# Binding a BrnT family toxin from Desulfoluna

A binder at this site on the Desulfoluna BrnT family toxin had to meet hydrophobic side chains, charges of both signs and exposed backbone, all close together. The chemical problem was to cover the nonpolar surface without stranding polar groups that would otherwise bond to water.

Target sequence: MEIIWDPDKAALNMIKHGVRFSDAEAALWDALALTLEEQVHAGEKRHVTLGMSMTGFLVVVVYVYRGECIRIISARKATKRERKSYGKGI

Starting design, a 90-residue minibinder: DREAIAQAFIAAMHAGFSEEGAERFIERVQESSGVRFSEELRRRLREILRRARRRYARIRARGPSQREVEEIMIETLLEAIEALEEWRRQ

Here is the predicted structure of the unmutated complex.
């Protein structure tokens, strides 16, 4: 499985949320990641994962499946409550 | 508005980091801001975009990864935003 993204969208995400997609990608491989409630729009299921970024802070990554690839749509820093949930594993 | 600046940057960058793309970026951001940019700010923004063009040229021959492209895009955009914000504080 390959993780992909549009560099233009990554730039916009950085401005909006302060998170690089290249850092957030690691959250999708985090064995301790938590699945958050899914987002559904116009027949497209968007998956939401809370996990550890490459640089050591927690992120919430929104992604979709595109065939055998995962495409990152957005990523943001975890809230204080989400960080507590990650620590508990729930 | 940082998101407006980012959108103008992305539109101009699709013109290939050319001198024309740099002028288009400056024009769009000036229109969005409602103020006339100084000649010094314009020169600084042109140099920022010229550096990005040189960086892309260096990695282009070996087939840059999405991470490398993202890095150049984000670093260039943040440098441009910092220049604009510093200019406004004067």
């Amino acid at each position: 499985m390959e993780i992909i993204w549009d560099p233009d969208k990554a730039a916009l995400n950085m401005i909006k949320h302060g998170v690089r997609f290249s850092d957030a990608e690691a959250a999708l491989w985090d064995a301790l990641a938590l699945t958050l409630e899914e987002q559904v729009h116009a027949g497209e299921k968007r998956h939401v994962t809370l996990g550890m970024s490459m640089t050591g802070f927690l992120v919430v990554v929104v992604y979709v499946y595109r065939g055998e690839c995962i495409r990152i749509i957005s990523a943001r820093k975890a809230t204080k409550r989400e960080r507590k949930s990650y620590g508990k594993g729930i | 508005d940082r998101e407006a600046i980012a959108q103008a940057f992305i539109a101009a960058m699709h013109a290939g980091f050319s001198e024309e793309g740099a002028e288009r970026f400056i024009e769009r951001v000036q229109e969005s801001s409602g103020v006339r940019f100084s000649e010094e700010l314009r020169r600084r923004l042109r140099e920022i975009l010229r550096r990005a063009r040189r960086r892309y040229a260096r990695i282009r021959a070996r087939g840059p990864s999405q991470r490398e492209v993202e890095e150049i895009m984000i670093e260039t955009l943040l440098e441009a935003i910092e220049a604009l914000e510093e200019w406004r504080r004067q």

The binder's helix 1 lay against the target's Asp8, Leu12, Ile15 and Lys16, while helix 4 ran from the target's N-terminal strand across its adjoining helices. At each step, replacements were made in the working design, the best so far. All structures and outcomes were computed, and none was confirmed by experiment. Replacements always refer to the binder.

## Helix 4 near Arg20 and Ile15

The first step changed glutamate 75 to proline, and the predicted grip on the target loosened sharply. Glu75 had only grazed the target's Arg20, yet the variant could not be placed with confidence. Proline lacks the backbone NH that a helix uses for hydrogen bonding, so it probably distorted helix 4.

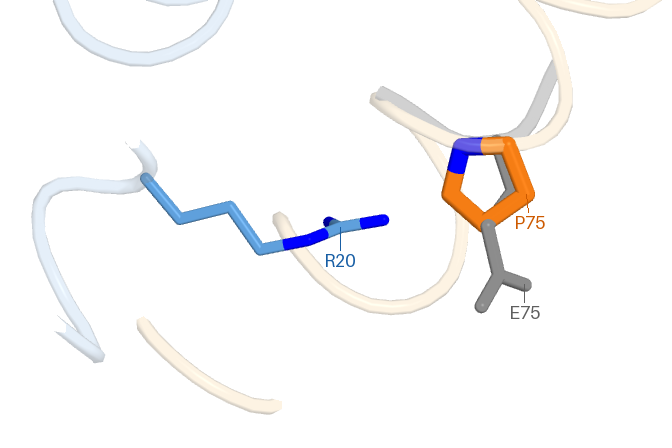
Glutamate 75 to proline near target Arg20, overlaid on the earlier pose, with the old side chain gray, the new one orange and target residues blue. In every panel, a dashed line is a polar contact in that particular model; the description keeps to bonds found in a majority of the models.

Against the working design, leucine 77 to asparagine was predicted to make a much poorer binder. Leu77 had rested on the target's Ile15, and no reliable pose emerged without it. A short, polar amide was likely a poor partner for that branched hydrocarbon.

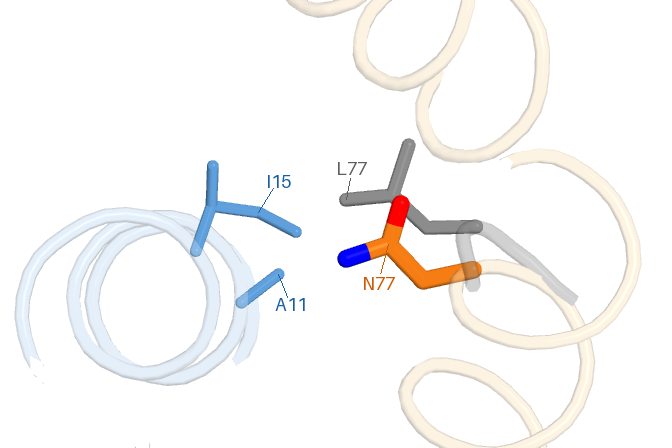
Leucine 77 to asparagine, overlaid on the earlier pose beside target Ala11 and Ile15.

## Helix 1 and the ends of the helix 4 face

Introducing alanine 6 to glutamate, isoleucine 10 to leucine and arginine 67 to glutamine together greatly weakened the modelled grip. Ala6 had touched the target's Ile15, Ile10 its Asp8 and Leu12, and Arg67 had hydrogen-bonded to its Ser22 backbone. The variant's placement was uncertain. A charge beside Ile15 may have been costly, but no single replacement could be blamed.

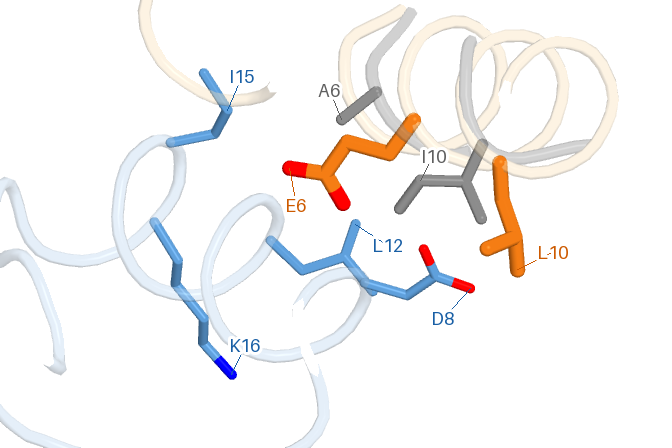
Isoleucine 10 to leucine and alanine 6 to glutamate, overlaid on the earlier pose with target Asp8, Leu12, Ile15 and Lys16.

The next step combined arginine 67 to leucine, leucine 77 to tyrosine and leucine 78 to tyrosine, and predicted binding fell steeply. No dependable pose resulted. Leucine could not repeat Arg67's hydrogen bond, and two aromatic rings may have crowded the target's Met14 and Ile15, which Leu78 had merely brushed.

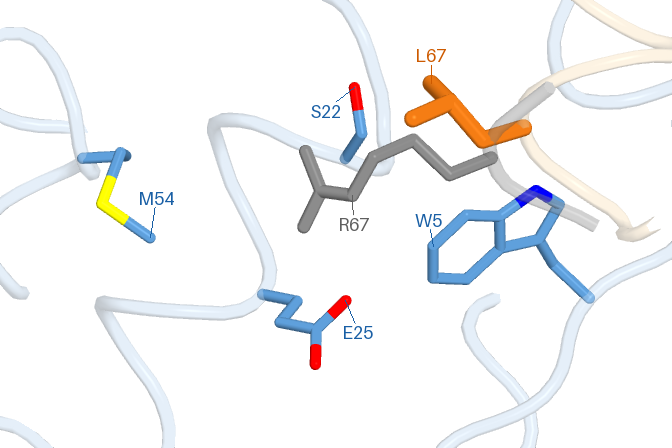
Arginine 67 to leucine, with target Trp5, Ser22, Glu25 and Met54.

Alanine 6 to tyrosine, on its own, was expected to leave a far poorer binder. The small methyl group had sat against the target's Ile15, whereas the tyrosine variant found no convincing position. There was probably too little room for a ring.

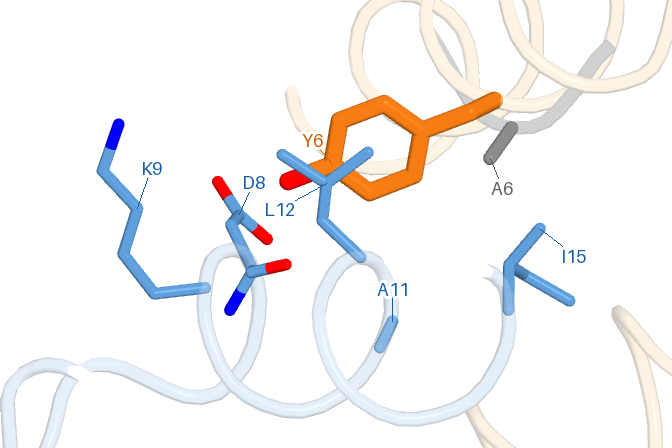
Alanine 6 to tyrosine, overlaid on the earlier pose among target Asp8, Lys9, Ala11, Leu12 and Ile15.

## The start of helix 4

Putting glutamate 70 to arginine into the working design loosened its computed grip severely. Glu70 had lain against the target's Ala10 and hydrogen-bonded to the backbone of Phe21 and Ser22, as well as the Ser22 side chain. The variant had no trustworthy pose. A carboxylate accepts hydrogen bonds from backbone NH groups and hydroxyls, and the longer, positive arginine, a donor, presumably could not take over.

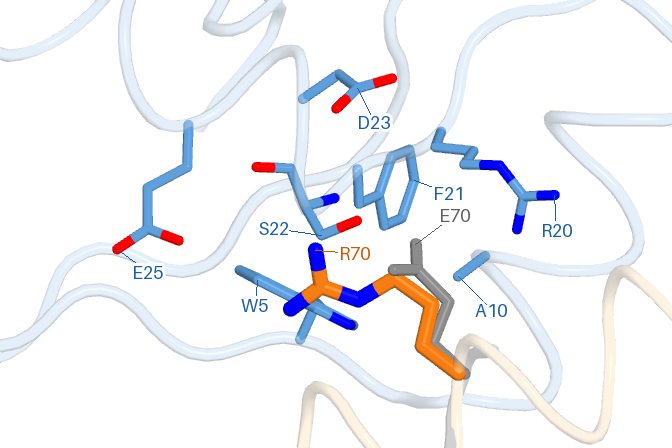
Glutamate 70 to arginine, overlaid on the earlier pose near target Trp5, Ala10, Phe21 and Ser22.

With isoleucine 10 to valine, glutamine 66 to arginine and glutamate 70 to tyrosine, the predicted grip was again much looser. The model could not settle on a placement. Losing the Glu70 carboxylate was a plausible cause, though the step also shortened a helix 1 contact and replaced Gln66, which had bonded to the target's Ile3 and Trp5 backbone.

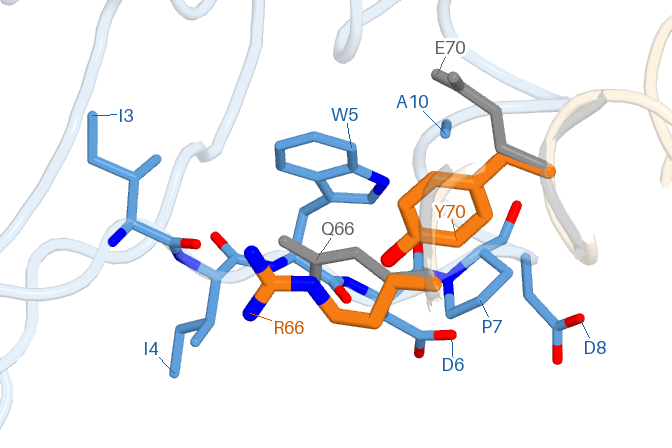
Glutamate 70 to tyrosine and glutamine 66 to arginine, overlaid on the earlier pose along target residues Ile3 to Asp8 and Ala10.

Glutamine 66 to histidine was predicted to make a much better binder, and it entered the working design. His66 kept the hydrogen bond to the target's Ile3 backbone and the packing against Ile4 and Trp5, giving up the Trp5 backbone bond but reaching Pro7. The binder's Arg67 also left Ser22 to bond with the Ile3 backbone and lie against Trp5. The flat, polar ring seemed to suit this strand edge, although the shift of Arg67 may have contributed.

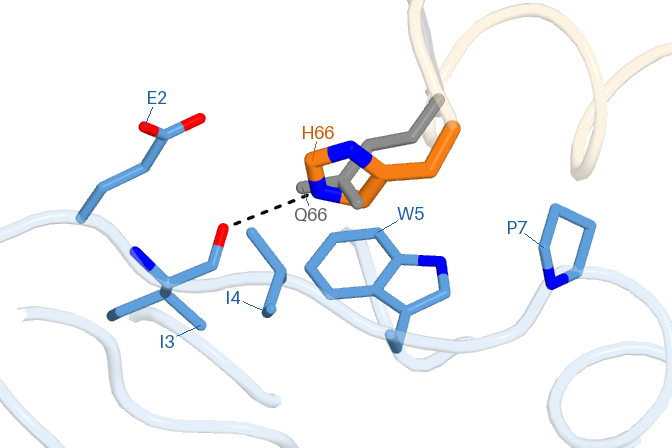
Glutamine 66 to histidine, with target Glu2, Ile3, Ile4, Trp5 and Pro7.

## Around Ile15, Asp8 and Ser22

Changing isoleucine 81 to valine markedly loosened the modelled grip. Ile81 had made only a glancing contact with the target's Ile15, and Val81 made no steady one. The binder's distant Arg67 also lost its bond to the Ile3 backbone. These small differences did not readily explain so large a drop.

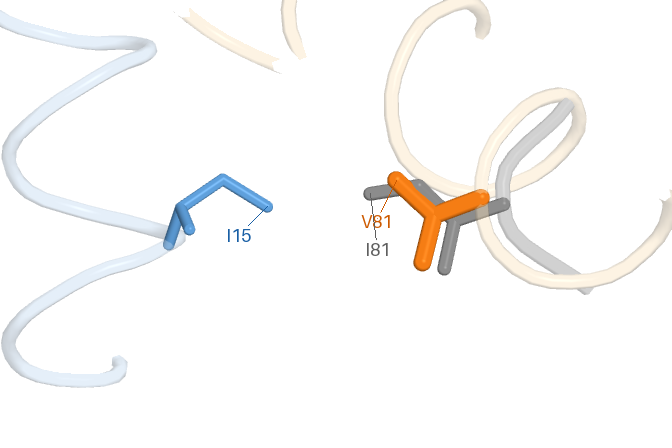
Isoleucine 81 to valine beside target Ile15.

With methionine 13 to arginine, the predicted grip tightened, and the replacement was carried forward. Met13 had held no steady contact, whereas Arg13 formed a salt bridge with the target's Asp8, already a partner of the binder's His14. The new charge pair apparently outweighed a lost contact between the binder's Ile74 and the target's Ala11.

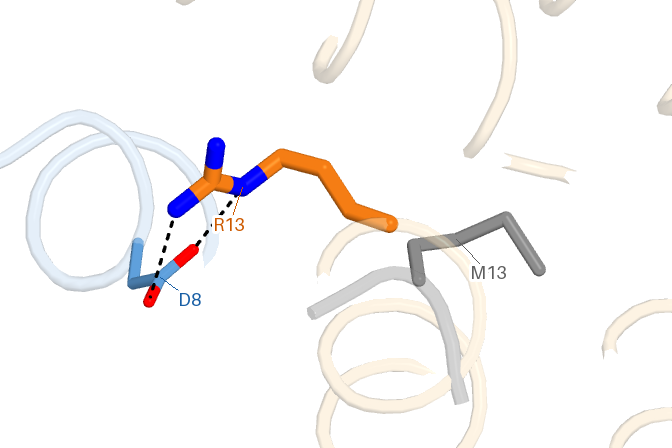
Methionine 13 to arginine beside target Asp8.

Together, arginine 13 to leucine, arginine 67 to tyrosine and glutamate 70 to leucine were predicted to leave a far poorer binder. The pose became unreliable. The step removed the charges behind two salt bridges, Arg13 to the target's Asp8 and Arg67 to its Glu25, along with the carboxylate serving Phe21 and Ser22. Hydrophobic bulk was probably no substitute.

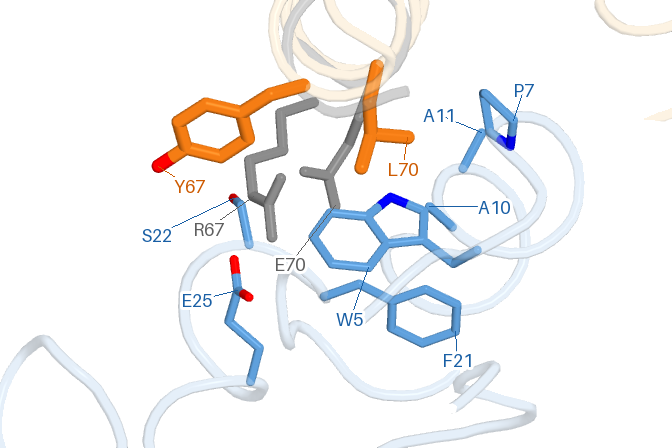
Glutamate 70 to leucine and arginine 67 to tyrosine, overlaid on the earlier pose near target Trp5, Phe21, Ser22 and Glu25.

Adding arginine 13 to phenylalanine, histidine 14 to asparagine and histidine 66 to serine left the computed grip about the same, so the working design stayed as it was. Phe13 traded the salt bridge for contact with the target's Pro7, and Asn14 preserved the hydrogen bond to Asp8. Ser66 gave up Ile3 and Pro7 but still touched Ile4 and Trp5, and hydrogen-bonded to the latter. Gains and losses may have cancelled.

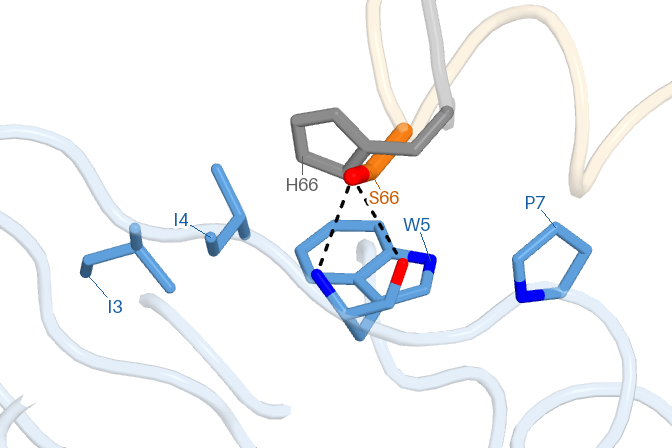
Histidine 66 to serine, with target Ile3, Ile4, Trp5 and Pro7.

After glutamate 3 to tyrosine, histidine 14 to asparagine and glutamate 70 to aspartate, the expected grip was far looser. No credible pose remained. Glu3 had scarcely touched the target's Ile15, and Asn14 had been tolerated in the previous combination. Suspicion therefore fell on Asp70, which kept the charge but may have been one carbon too short to reach the target's Phe21 and Ser22, though Tyr3 could not be excluded.

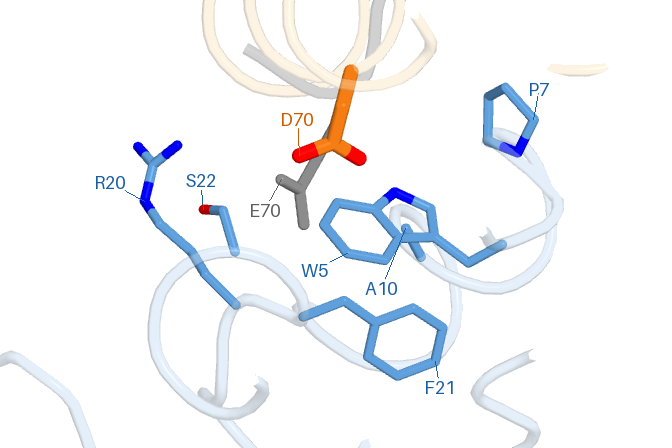
Glutamate 70 to aspartate among target Trp5, Pro7, Ala10, Arg20, Phe21 and Ser22.

## The middle of helix 4 and the Leu12 patch

Isoleucine 74 to valine, glutamate 75 to aspartate and threonine 76 to serine were jointly predicted to make a better binder, and all three were kept. Val74 still lay against the target's Met14 and Arg20, while Asp75 formed a salt bridge with Arg20 where Glu75 had no steady contact. Residue 76 stayed off the target. The binder's Glu70 gained a hydrogen bond to Trp5 and packing against Phe21. Smaller side chains may have let the helix sit closer, but their contributions were not separated.

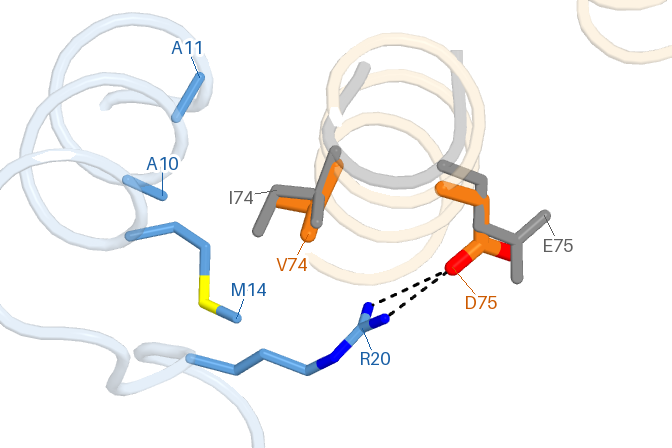
Isoleucine 74 to valine and glutamate 75 to aspartate, with target Ala10, Ala11, Met14 and Arg20.

Introducing leucine 77 to arginine greatly loosened the predicted grip. Leucine's contact with the target's Ile15 gave way to an uncertain pose. As with asparagine, a polar group seemed unwelcome on this hydrophobic patch.

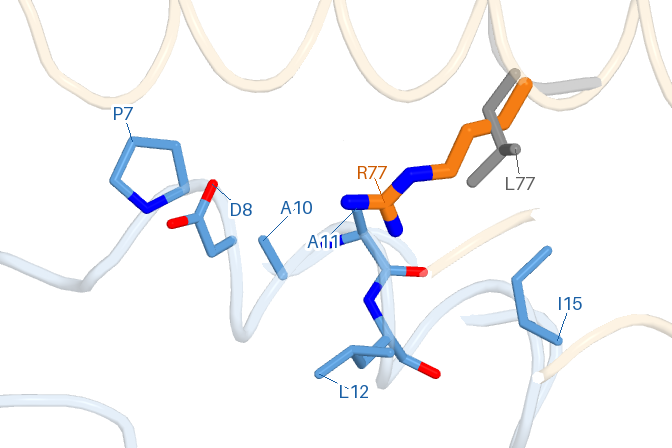
Leucine 77 to arginine, overlaid on the earlier pose near target Ala11, Leu12 and Ile15.

With alanine 6 to isoleucine, glutamine 7 to histidine and valine 74 to alanine, the modelled grip slackened considerably. Ile6 packed more fully against the target's Leu12 and Ile15, but His7 lost glutamine's contact with Leu12, as did the binder's unchanged Ile10. Ala74 hardly reached Met14 and Arg20, and the binder's Met73 moved from Pro7 to Ala11. The larger residue 6 may have displaced helix 1 while the smaller residue 74 left a gap.

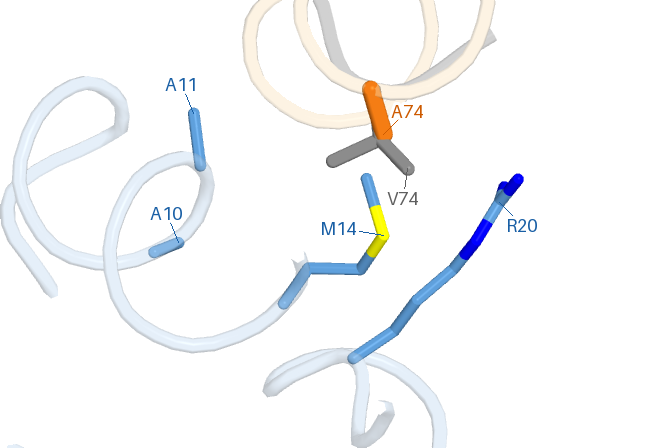
Valine 74 to alanine, with target Ala10, Ala11, Met14 and Arg20.

## What the target wants

The best design overall carried Arg13, His66, Val74, Asp75 and Ser76. It had a confidently modelled interface and was predicted to bind far better than the start.

Final design: DREAIAQAFIAARHAGFSEEGAERFIERVQESSGVRFSEELRRRLREILRRARRRYARIRARGPSHREVEEIMVDSLLEAIEALEEWRRQ

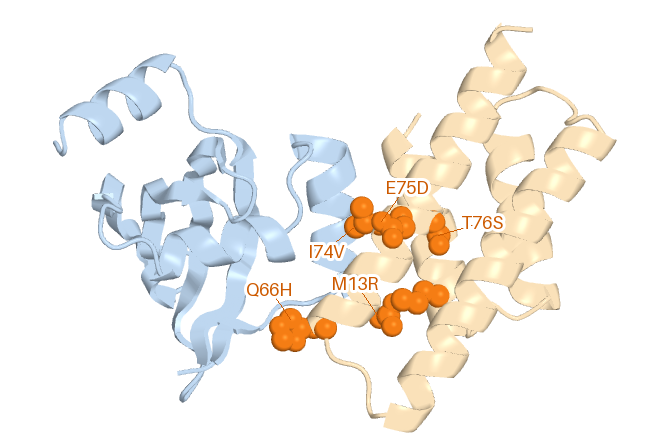
The whole final complex, with the target pale blue, the binder pale orange and side chains that differ from the start as orange spheres.

The predictions favored polar anchors at the start of the binder's helix 4. Glu70 bonded to the target's Trp5, Phe21 and Ser22, and every variant lacking it fared far worse. Histidine outdid glutamine at 66 along the strand edge, with Arg67 beside it reaching Ile3, Trp5 and Glu25. Complementary charges were favored elsewhere: Arg13, backed by a hydrogen-bonding residue at 14, for the target's Asp8, and Asp75 for its Arg20, though phenylalanine at 13 and serine at 66 were tolerated in one combination.

The hydrophobic surface appeared to want closely fitted aliphatic side chains: Ile10 on the target's Leu12, Val69 and Met73 on Pro7, valine or isoleucine at 74 on Met14, and Leu77 on Ile15. The predictions argued against bulk at position 6, polar residues at 77, shortening Ile81 and placing proline within helix 4.